# Nanobody design against a PqqD family chaperone

The starting design is a nanobody (VHH) directed at a lasso peptide biosynthesis PqqD family chaperone from Metabacillus fastidiosus, or possibly one domain of it.

Target sequence: MEQILELPLNTQIVRSEGFVASDMDGEKVMMSIANGKYYNLGETGGVIWDFLQSPVSINQIVTKLMSEYDVEERVCREEVLSFLVLLYKEGLVKTNQKEDR

Starting design: QVQLQESGGGSVQPGGSLTLSCAASGYSIVFFDMGWFRQAPGKENEGVAAIDAFGGTTTYADSVKGRFTISRDNAKDTVYLRMNSLKPEDTAIYYCASRNVIDRRPGEYKYWGQGTQVTVSS

Backbone model:
């Protein structure tokens, strides 16, 4: 039995609190304050992370990346969606779909 | 600091089995495609098996299909290569490598382990 969390394209996404970020050789490296778990978001992931300091939708992220990189929209959308789902499952970002509290 | 450390190599007779492990220290593998590569003496590096970060799709070199199995355990930040029916041609240094899912380039993995020797001989 499998339930996959979906992120509708207009969902507002913003980074979660509780992580420390550093840029290392052009890559965004993150550590969870709560458990010391360590993440490397890569170069493009770092750019996306910076967009997420304010709520943005998946469509807005794709538009911004296509303005900065020479990439096909379909490929960009697929990769961004996959990356954001992984961030959400790991707790690095939150959405307006979360319950209050 | 990203570090990958392979283990489980050794010597085995033809037809034997080994399981290699690759532990990521200092970072989660959640955002990374993971792969195993090997280099025999005097030969170029070749891809052996890969498992993607999203969905867990696996791929294998033709020379190892049906004999090798790649798997990942994100909770332990570890990737495995189960090698069965080993042949002398499998003798090589085996490397674990990773690439971030959002920074893909064809044929390029950015982070590499130091390697573990597998020797298959009588």
């Amino acid at each position: 039995m499998e339930q996959i969390l979906e992120l509708p394209l207009n969902t507002q996404i913003v980074r979660s609190e509780g992580f420390v970020a550093s840029d290392m050789d052009g890559e965004k490296v993150m550590m969870s304050i709560a458990n010391g778990k360590y993440y490397n978001l890569g170069e493009t992931g770092g750019v996306i992370w910076d967009f997420l300091q304010s709520p943005v939708s998946i469509n807005q992220i794709v538009t911004k990346l296509m303005s900065e990189y020479d990439v096909e929209e379909r490929v960009c959308r697929e990769e961004v969606l996959s990356f954001l789902v992984l961030l959400y499952k790991e707790g690095l970002v939150k959405t307006n779909q979360k319950e209050d509290r | 600091q990203v570090q990958l450390q392979e283990s489980g190599g050794g010597s085995v007779q033809p037809g034997g089995s080994l399981t290699l492990s690759c532990a990521a220290s200092g970072y989660s593998i959640v955002f990374f495609d993971m792969g195993w590569f090997r280099q025999a003496p005097g030969k170029e590096n070749e891809g052996v098996a890969a498992i993607d970060a999203f969905g867990g799709t696996t791929t294998y070199a033709d020379s190892v299909k049906g004999r090798f199995t790649i798997s990942r355990d994100n909770a332990k930040d570890t990737v495995y290569l189960r090698m069965n029916s080993l042949k002398p041609e499998d003798t090589a240094i085996y490397y674990c490598a990773s690439r971030n899912v959002i920074d893909r380039r064809p044929g390029e993995y950015k982070y590499w382990g130091q390697g573990t020797q597998v020797t298959v001989s009588s």

Residues are numbered sequentially along each chain, without an antibody numbering scheme. All structures and changes in binding described here are predictions, not measurements.

CDR1 runs along a target strand, with binder S28 hydrogen-bonded backbone to backbone with target Y38. Binder F31 sits among the target's Y39, L41, F83, L86 and L87, and F54 in CDR2 rests on the helix carrying target L86. In CDR3, N100 and D103 hydrogen-bond to the target backbone between N40 and T44, while I102 lies against target T44, I48, E79 and F83. Binder K110 and Y111 both engage target E27.

Every substitution is made in the binder, and each trial is compared with the current lead.

## The helix face around target F83 and L86

Trial 1 combines V101→L and K110→Y, and the predicted effect on binding is strongly negative. Binder V101 only grazes target F83 and L86, while K110 forms a salt bridge with target E27 that tyrosine cannot make. The variant has no reliable placement, and either substitution could be responsible.

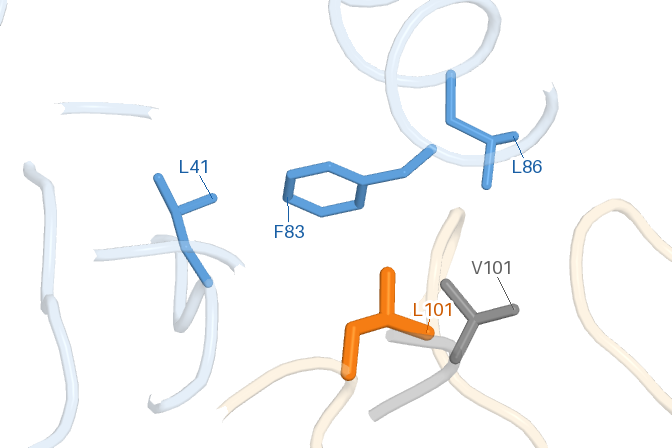
V101→L beside target L41, F83 and L86, with the old side chain gray, the new one orange and target residues blue. The close-ups each come from a single predicted structure, whose polar contacts are dashed; only those that persist from model to model count as bonds in the text.

With V101→P in trial 2, the binder is predicted to bind less avidly. Valine's light contact with target F83 and L86 gives way to an uncertain pose. Proline restricts the backbone, but the contacts do not show why that would matter here.

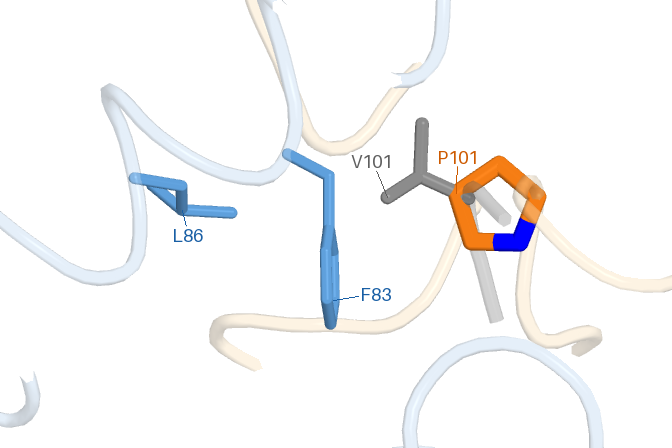
V101→P near target F83 and L86.

In the F54→Y variant of trial 3, the modelled hold on the target is stronger. The ring stays against target S82 and L86, leaves V85 and gains a hydrogen bond to E79, while binder V101 settles onto target F83. Tyrosine plausibly suits this spot by offering both a nonpolar ring and a hydroxyl. This variant becomes the current lead.

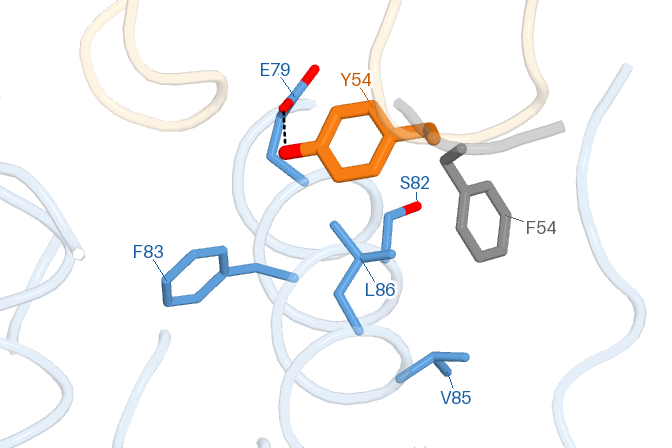
F54→Y with target E79, S82, F83, V85 and L86.

Trial 4 pairs F31→W with K110→S, and predicted binding deteriorates sharply. No dependable pose emerges. Tryptophan may be too large for the hydrophobic pocket around target Y39, F83 and L87, but serine also gives up the salt bridge to target E27, so the cause is unresolved.

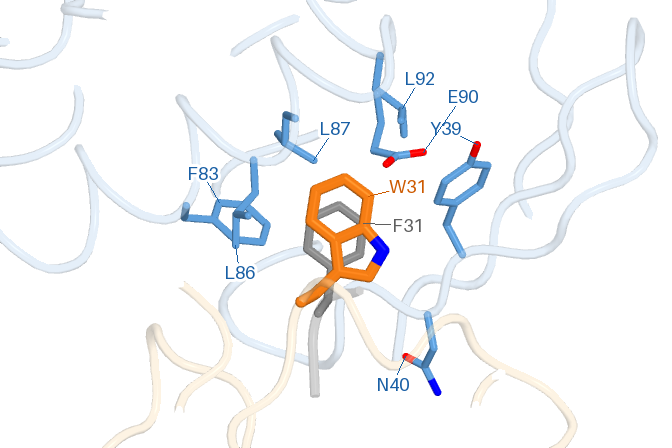
F31→W among target Y39, F83, L86 and L87.

The V30→K and I102→N variant of trial 5 is predicted to be far less able to bind, and cannot be placed with confidence. Binder V30 lies against target E90, and I102 covers target T44, I48, E79 and F83. Burying a polar amide on that largely nonpolar patch could be costly, though the lysine may contribute.

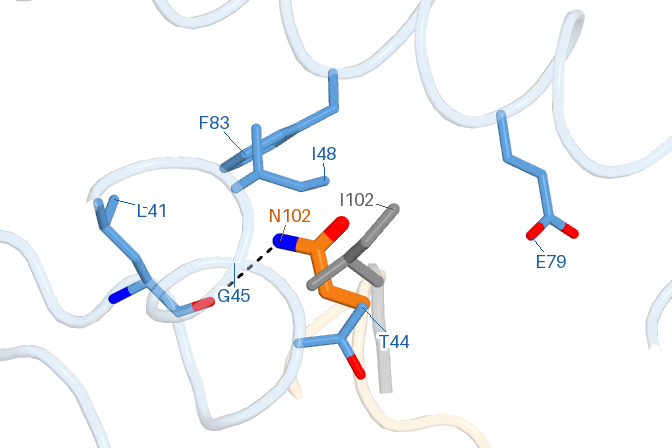
I102→N among target T44, I48, E79 and F83.

Trial 6 applies V101→P to the lead carrying Y54, and the model suggests that affinity stays about where it was. Proline leaves target F83 and just brushes E79, while binder Y54 takes up contact with F83. That compensation may explain the difference from trial 2. The lead keeps valine.

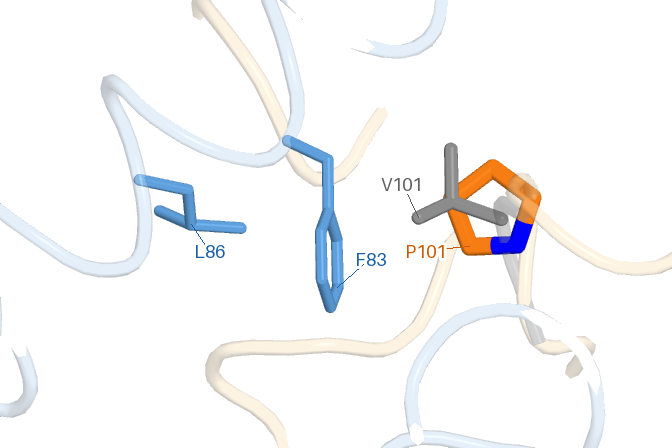
V101→P beside target F83 and L86.

## CDR3 and the target's strand-to-helix junction

In trial 7, the computed effect of N100→S with D103→K is negative. Binder N100 bonds to the backbone of target N40, and D103 to T44 and the backbone of E43 and T44. Serine makes no lasting contact, and lysine only skims target E79. Aspartate suits the exposed backbone amides at the start of a helix, so its loss may matter, as may that of asparagine.

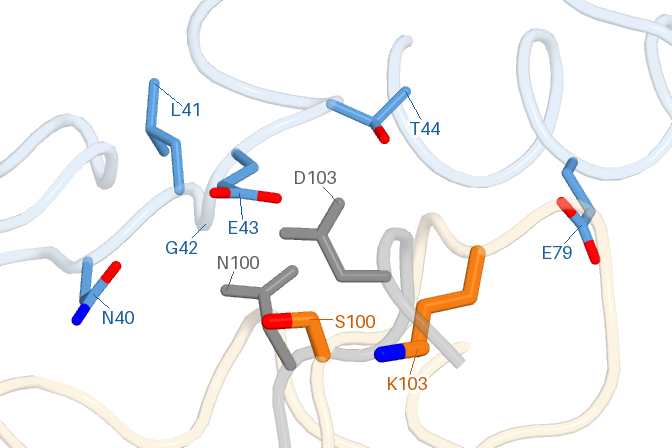
N100→S and D103→K along target N40 to T44, with E79 nearby.

With Y109→K in trial 8, the binder is expected to bind less avidly. Neither side chain keeps contact with the target, yet binder K110 loses its salt bridge to target E27 and V101 comes off target F83. The effect appears indirect, perhaps through the shape of CDR3.

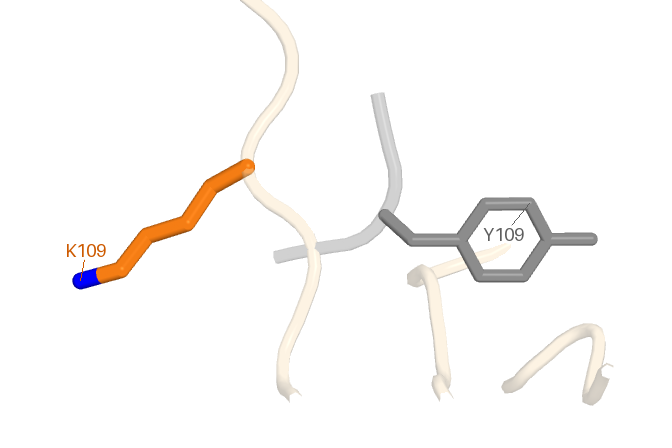
Y109→K, with no target residue close enough to be drawn.

## CDR1, CDR2 and the rim of the pocket

In trial 9, with F31→G and Y54→L, the predicted hold is much weaker and no convincing pose remains. Glycine leaves nothing to fill the pocket around target Y39 and L87, and leucine cannot hydrogen-bond to target E79. Both losses are plausible causes.

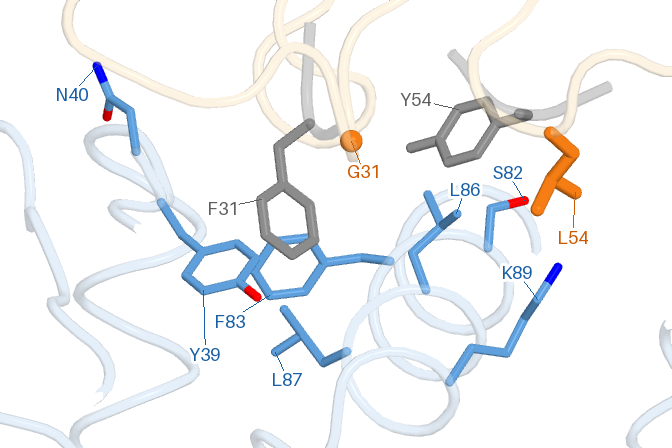
F31→G and Y54→L near target Y39, S82, F83, L86 and L87.

Trial 10 brings Y27→H with V101→P, and modelled binding declines. Histidine keeps target Y38, Y39 and N40 but loses V29, and proline leaves F83. Binder D103 also loses a hydrogen bond to target T44 and comes near the like-charged target E27. Since proline alone is neutral on this lead, the smaller ring at position 27 is the likelier cause.

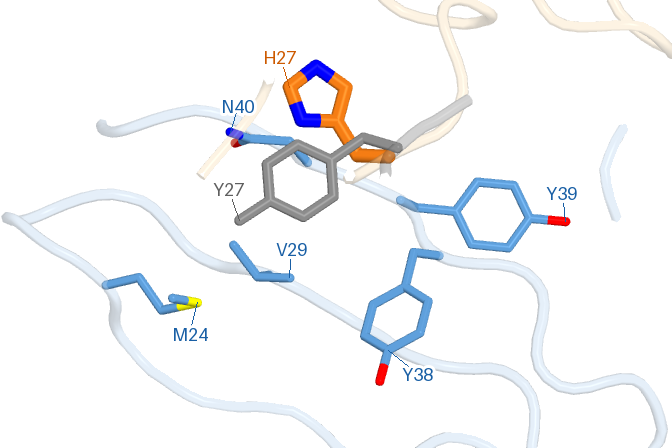
Y27→H beside target V29, Y38, Y39 and N40.

The G55→E variant of trial 11 is expected to be about as able to bind as the lead, and is not adopted. Neither residue has a stable target contact. Binder D103 loses its bonds to the target backbone, while V30, Y54 and I102 gain packing that may offset this.

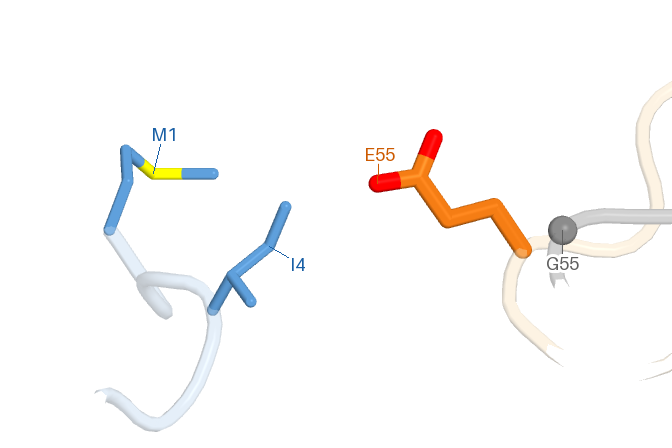
G55→E near target M1 and I4.

For A53→W with Y54→N in trial 12, the model suggests lower affinity. Tryptophan rests on target L86, which alanine scarcely reaches, but asparagine gives up tyrosine's contacts with target E79, S82 and L86. New interactions with target K37 and Y38 appear elsewhere, but apparently do not make up the difference.

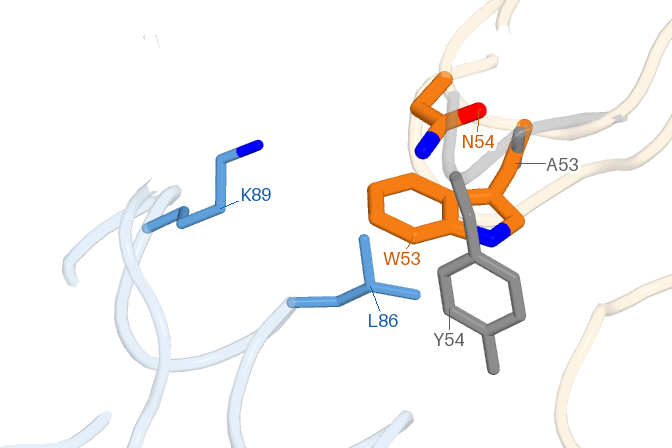
A53→W and Y54→N near target L86 and K89.

In trial 13, G26→V with V30→Y has a negative predicted effect. Position 26 stays marginal to target Y38. Tyrosine keeps target E90, adds Y39 and L86 and bonds to the L86 backbone, but binder V101 slips off target F83 and D103 off target E43. Gains in CDR1 may be coming at the expense of CDR3.

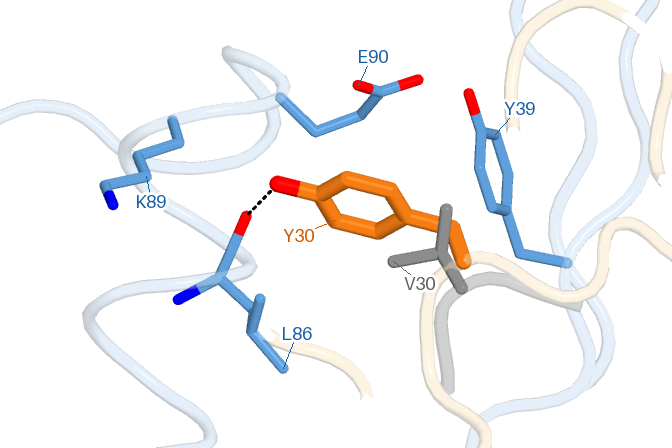
V30→Y among target Y39, L86, K89 and E90.

## The CDR3 tip and the CDR1 contact surface

With V101→P and R104→F in trial 14, the binder is predicted to bind more avidly. Proline keeps contact with target F83. Phenylalanine trades arginine's salt bridge with target E79 for packing against L65, Y69, V71, C76 and E79, although binder D103 loses its bonds to the target backbone. As proline alone is neutral on the same lead, the gain probably comes from the ring covering this largely hydrophobic patch. Both substitutions enter the current lead.

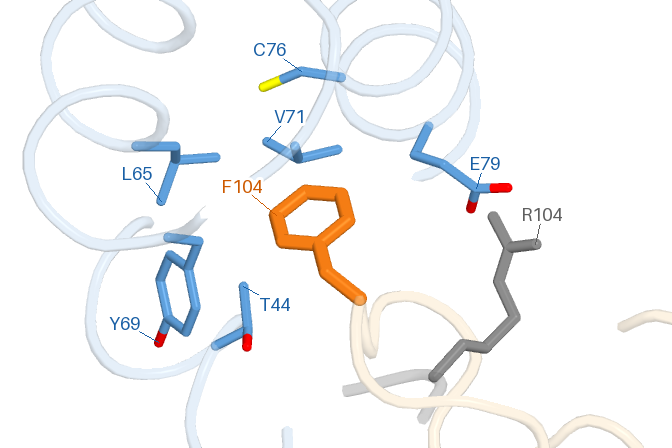
R104→F among target T44, L65, Y69, V71, C76 and E79.

In the S28→L and F104→L variant of trial 15, the computed hold is far weaker, and the pose is unreliable. Leucine at 28 might crowd the backbone pairing with target Y38, while leucine at 104 might cover less of the patch around target Y69. The trial cannot separate the two.

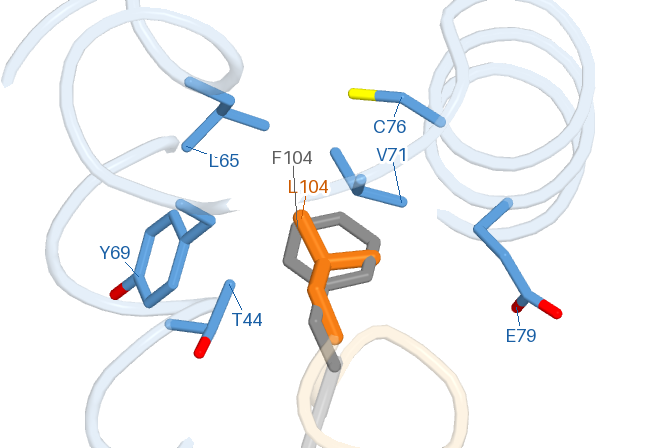
F104→L beside target L65, Y69, V71 and C76.

Trial 16 combines V30→R and F31→Y, and predicted binding falls steeply, with no trustworthy pose. Arginine replaces a compact residue against target E90, and tyrosine brings a hydroxyl to the pocket lined by target L41, L87 and L92. Either could be a poor fit. As in trial 5, placing a positive charge near E90 is no guarantee of a gain.

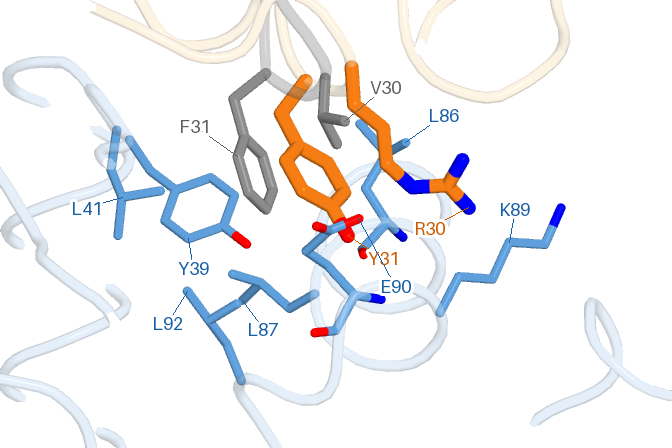
V30→R and F31→Y near target Y39, L87, E90 and L92.

The F31→L and Y109→K variant of trial 17 is predicted to be better able to bind. Leucine keeps target Y39, L86 and L87 but lets go of L41, F83, E90 and L92. Lysine makes no steady contact, and binder K110 loses its salt bridge. Meanwhile, binder A53 meets target L86 and the F104 backbone bonds to target T44, so the binder may be seating differently. Y109→K alone is unfavorable on an earlier lead, which points tentatively to leucine. Both are carried forward.

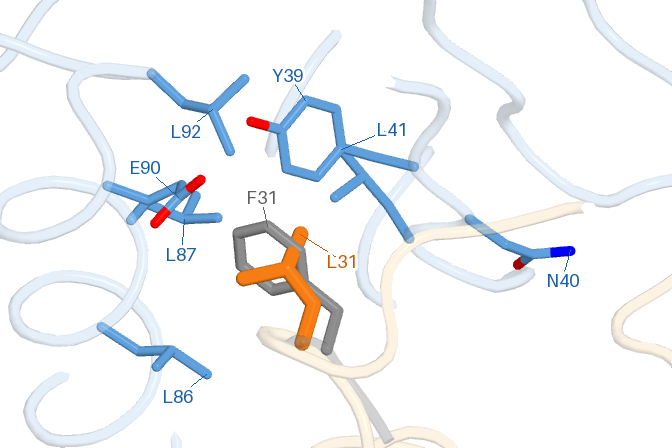
F31→L among target Y39, L41, L86 and L87.

For R105→Q in trial 18, the model suggests lower affinity than before. Arginine lies against target E43, whereas glutamine shifts to Y69, and binder N100 loses its bond to the backbone of target N40. A positive charge may be useful beside this acidic surface, even without a salt bridge.

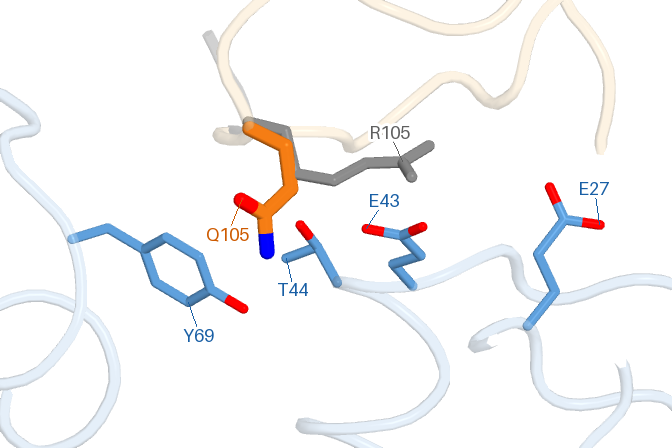
R105→Q near target E27, E43, T44 and Y69.

In trial 19, the predicted effect of Y27→E is strongly negative, and the binder cannot be positioned reliably. Tyrosine spreads over target V29, Y38, Y39 and N40, whereas glutamate offers charge and little nonpolar surface. Together with trial 10, this suggests that the site favors a large aromatic ring.

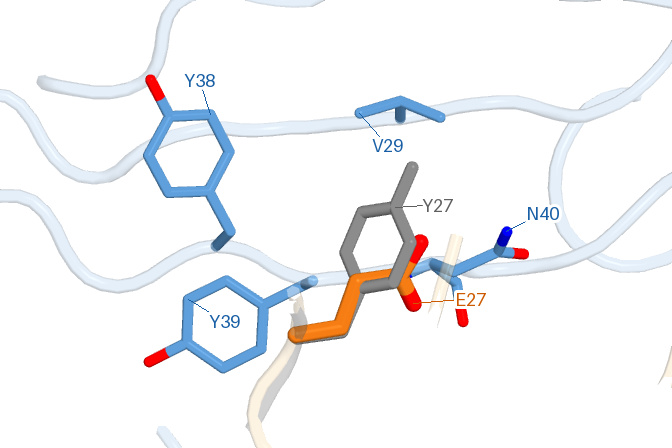
Y27→E beside target V29, Y38, Y39 and N40.

## The resulting interface

The best design overall comes from trial 17 and carries F31→L, F54→Y, V101→P, R104→F and Y109→K. It is predicted to bind far better than the start, with moderate confidence in the modelled interface.

Final design: QVQLQESGGGSVQPGGSLTLSCAASGYSIVLFDMGWFRQAPGKENEGVAAIDAYGGTTTYADSVKGRFTISRDNAKDTVYLRMNSLKPEDTAIYYCASRNPIDFRPGEKKYWGQGTQVTVSS

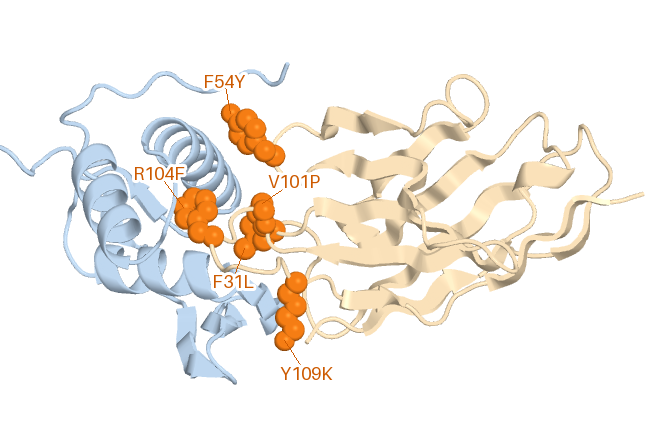
The final complex, with the target pale blue, the binder pale orange and side chains that differ from the start as orange spheres.

The predictions favor hydrophobic packing supported by hydrogen bonds to the target backbone. In CDR1, they favor tyrosine at 27, S28 paired with target Y38, a compact V30 and a nonpolar residue at 31, where leucine suffices. In CDR2, they favor tyrosine at 54, though in the final model it rests on target V85 without its earlier bond to E79. In CDR3, they favor N100 bonding to target N40, a hydrophobic I102 over target F83, phenylalanine at 104 against target L65, Y69 and V71, and arginine at 105 beside target E43.

The clearest things to avoid are an acid at binder position 27 and replacing R105 with glutamine. Paired substitutions also warn, less directly, against glycine, tryptophan or tyrosine at 31, long basic residues at 30 and a polar residue at 102. Proline at 101 depends on its context, and the salt bridge from binder K110 appears dispensable. Across this surface, the predictions favor side chains that fit together over any one residue making as many contacts as it can.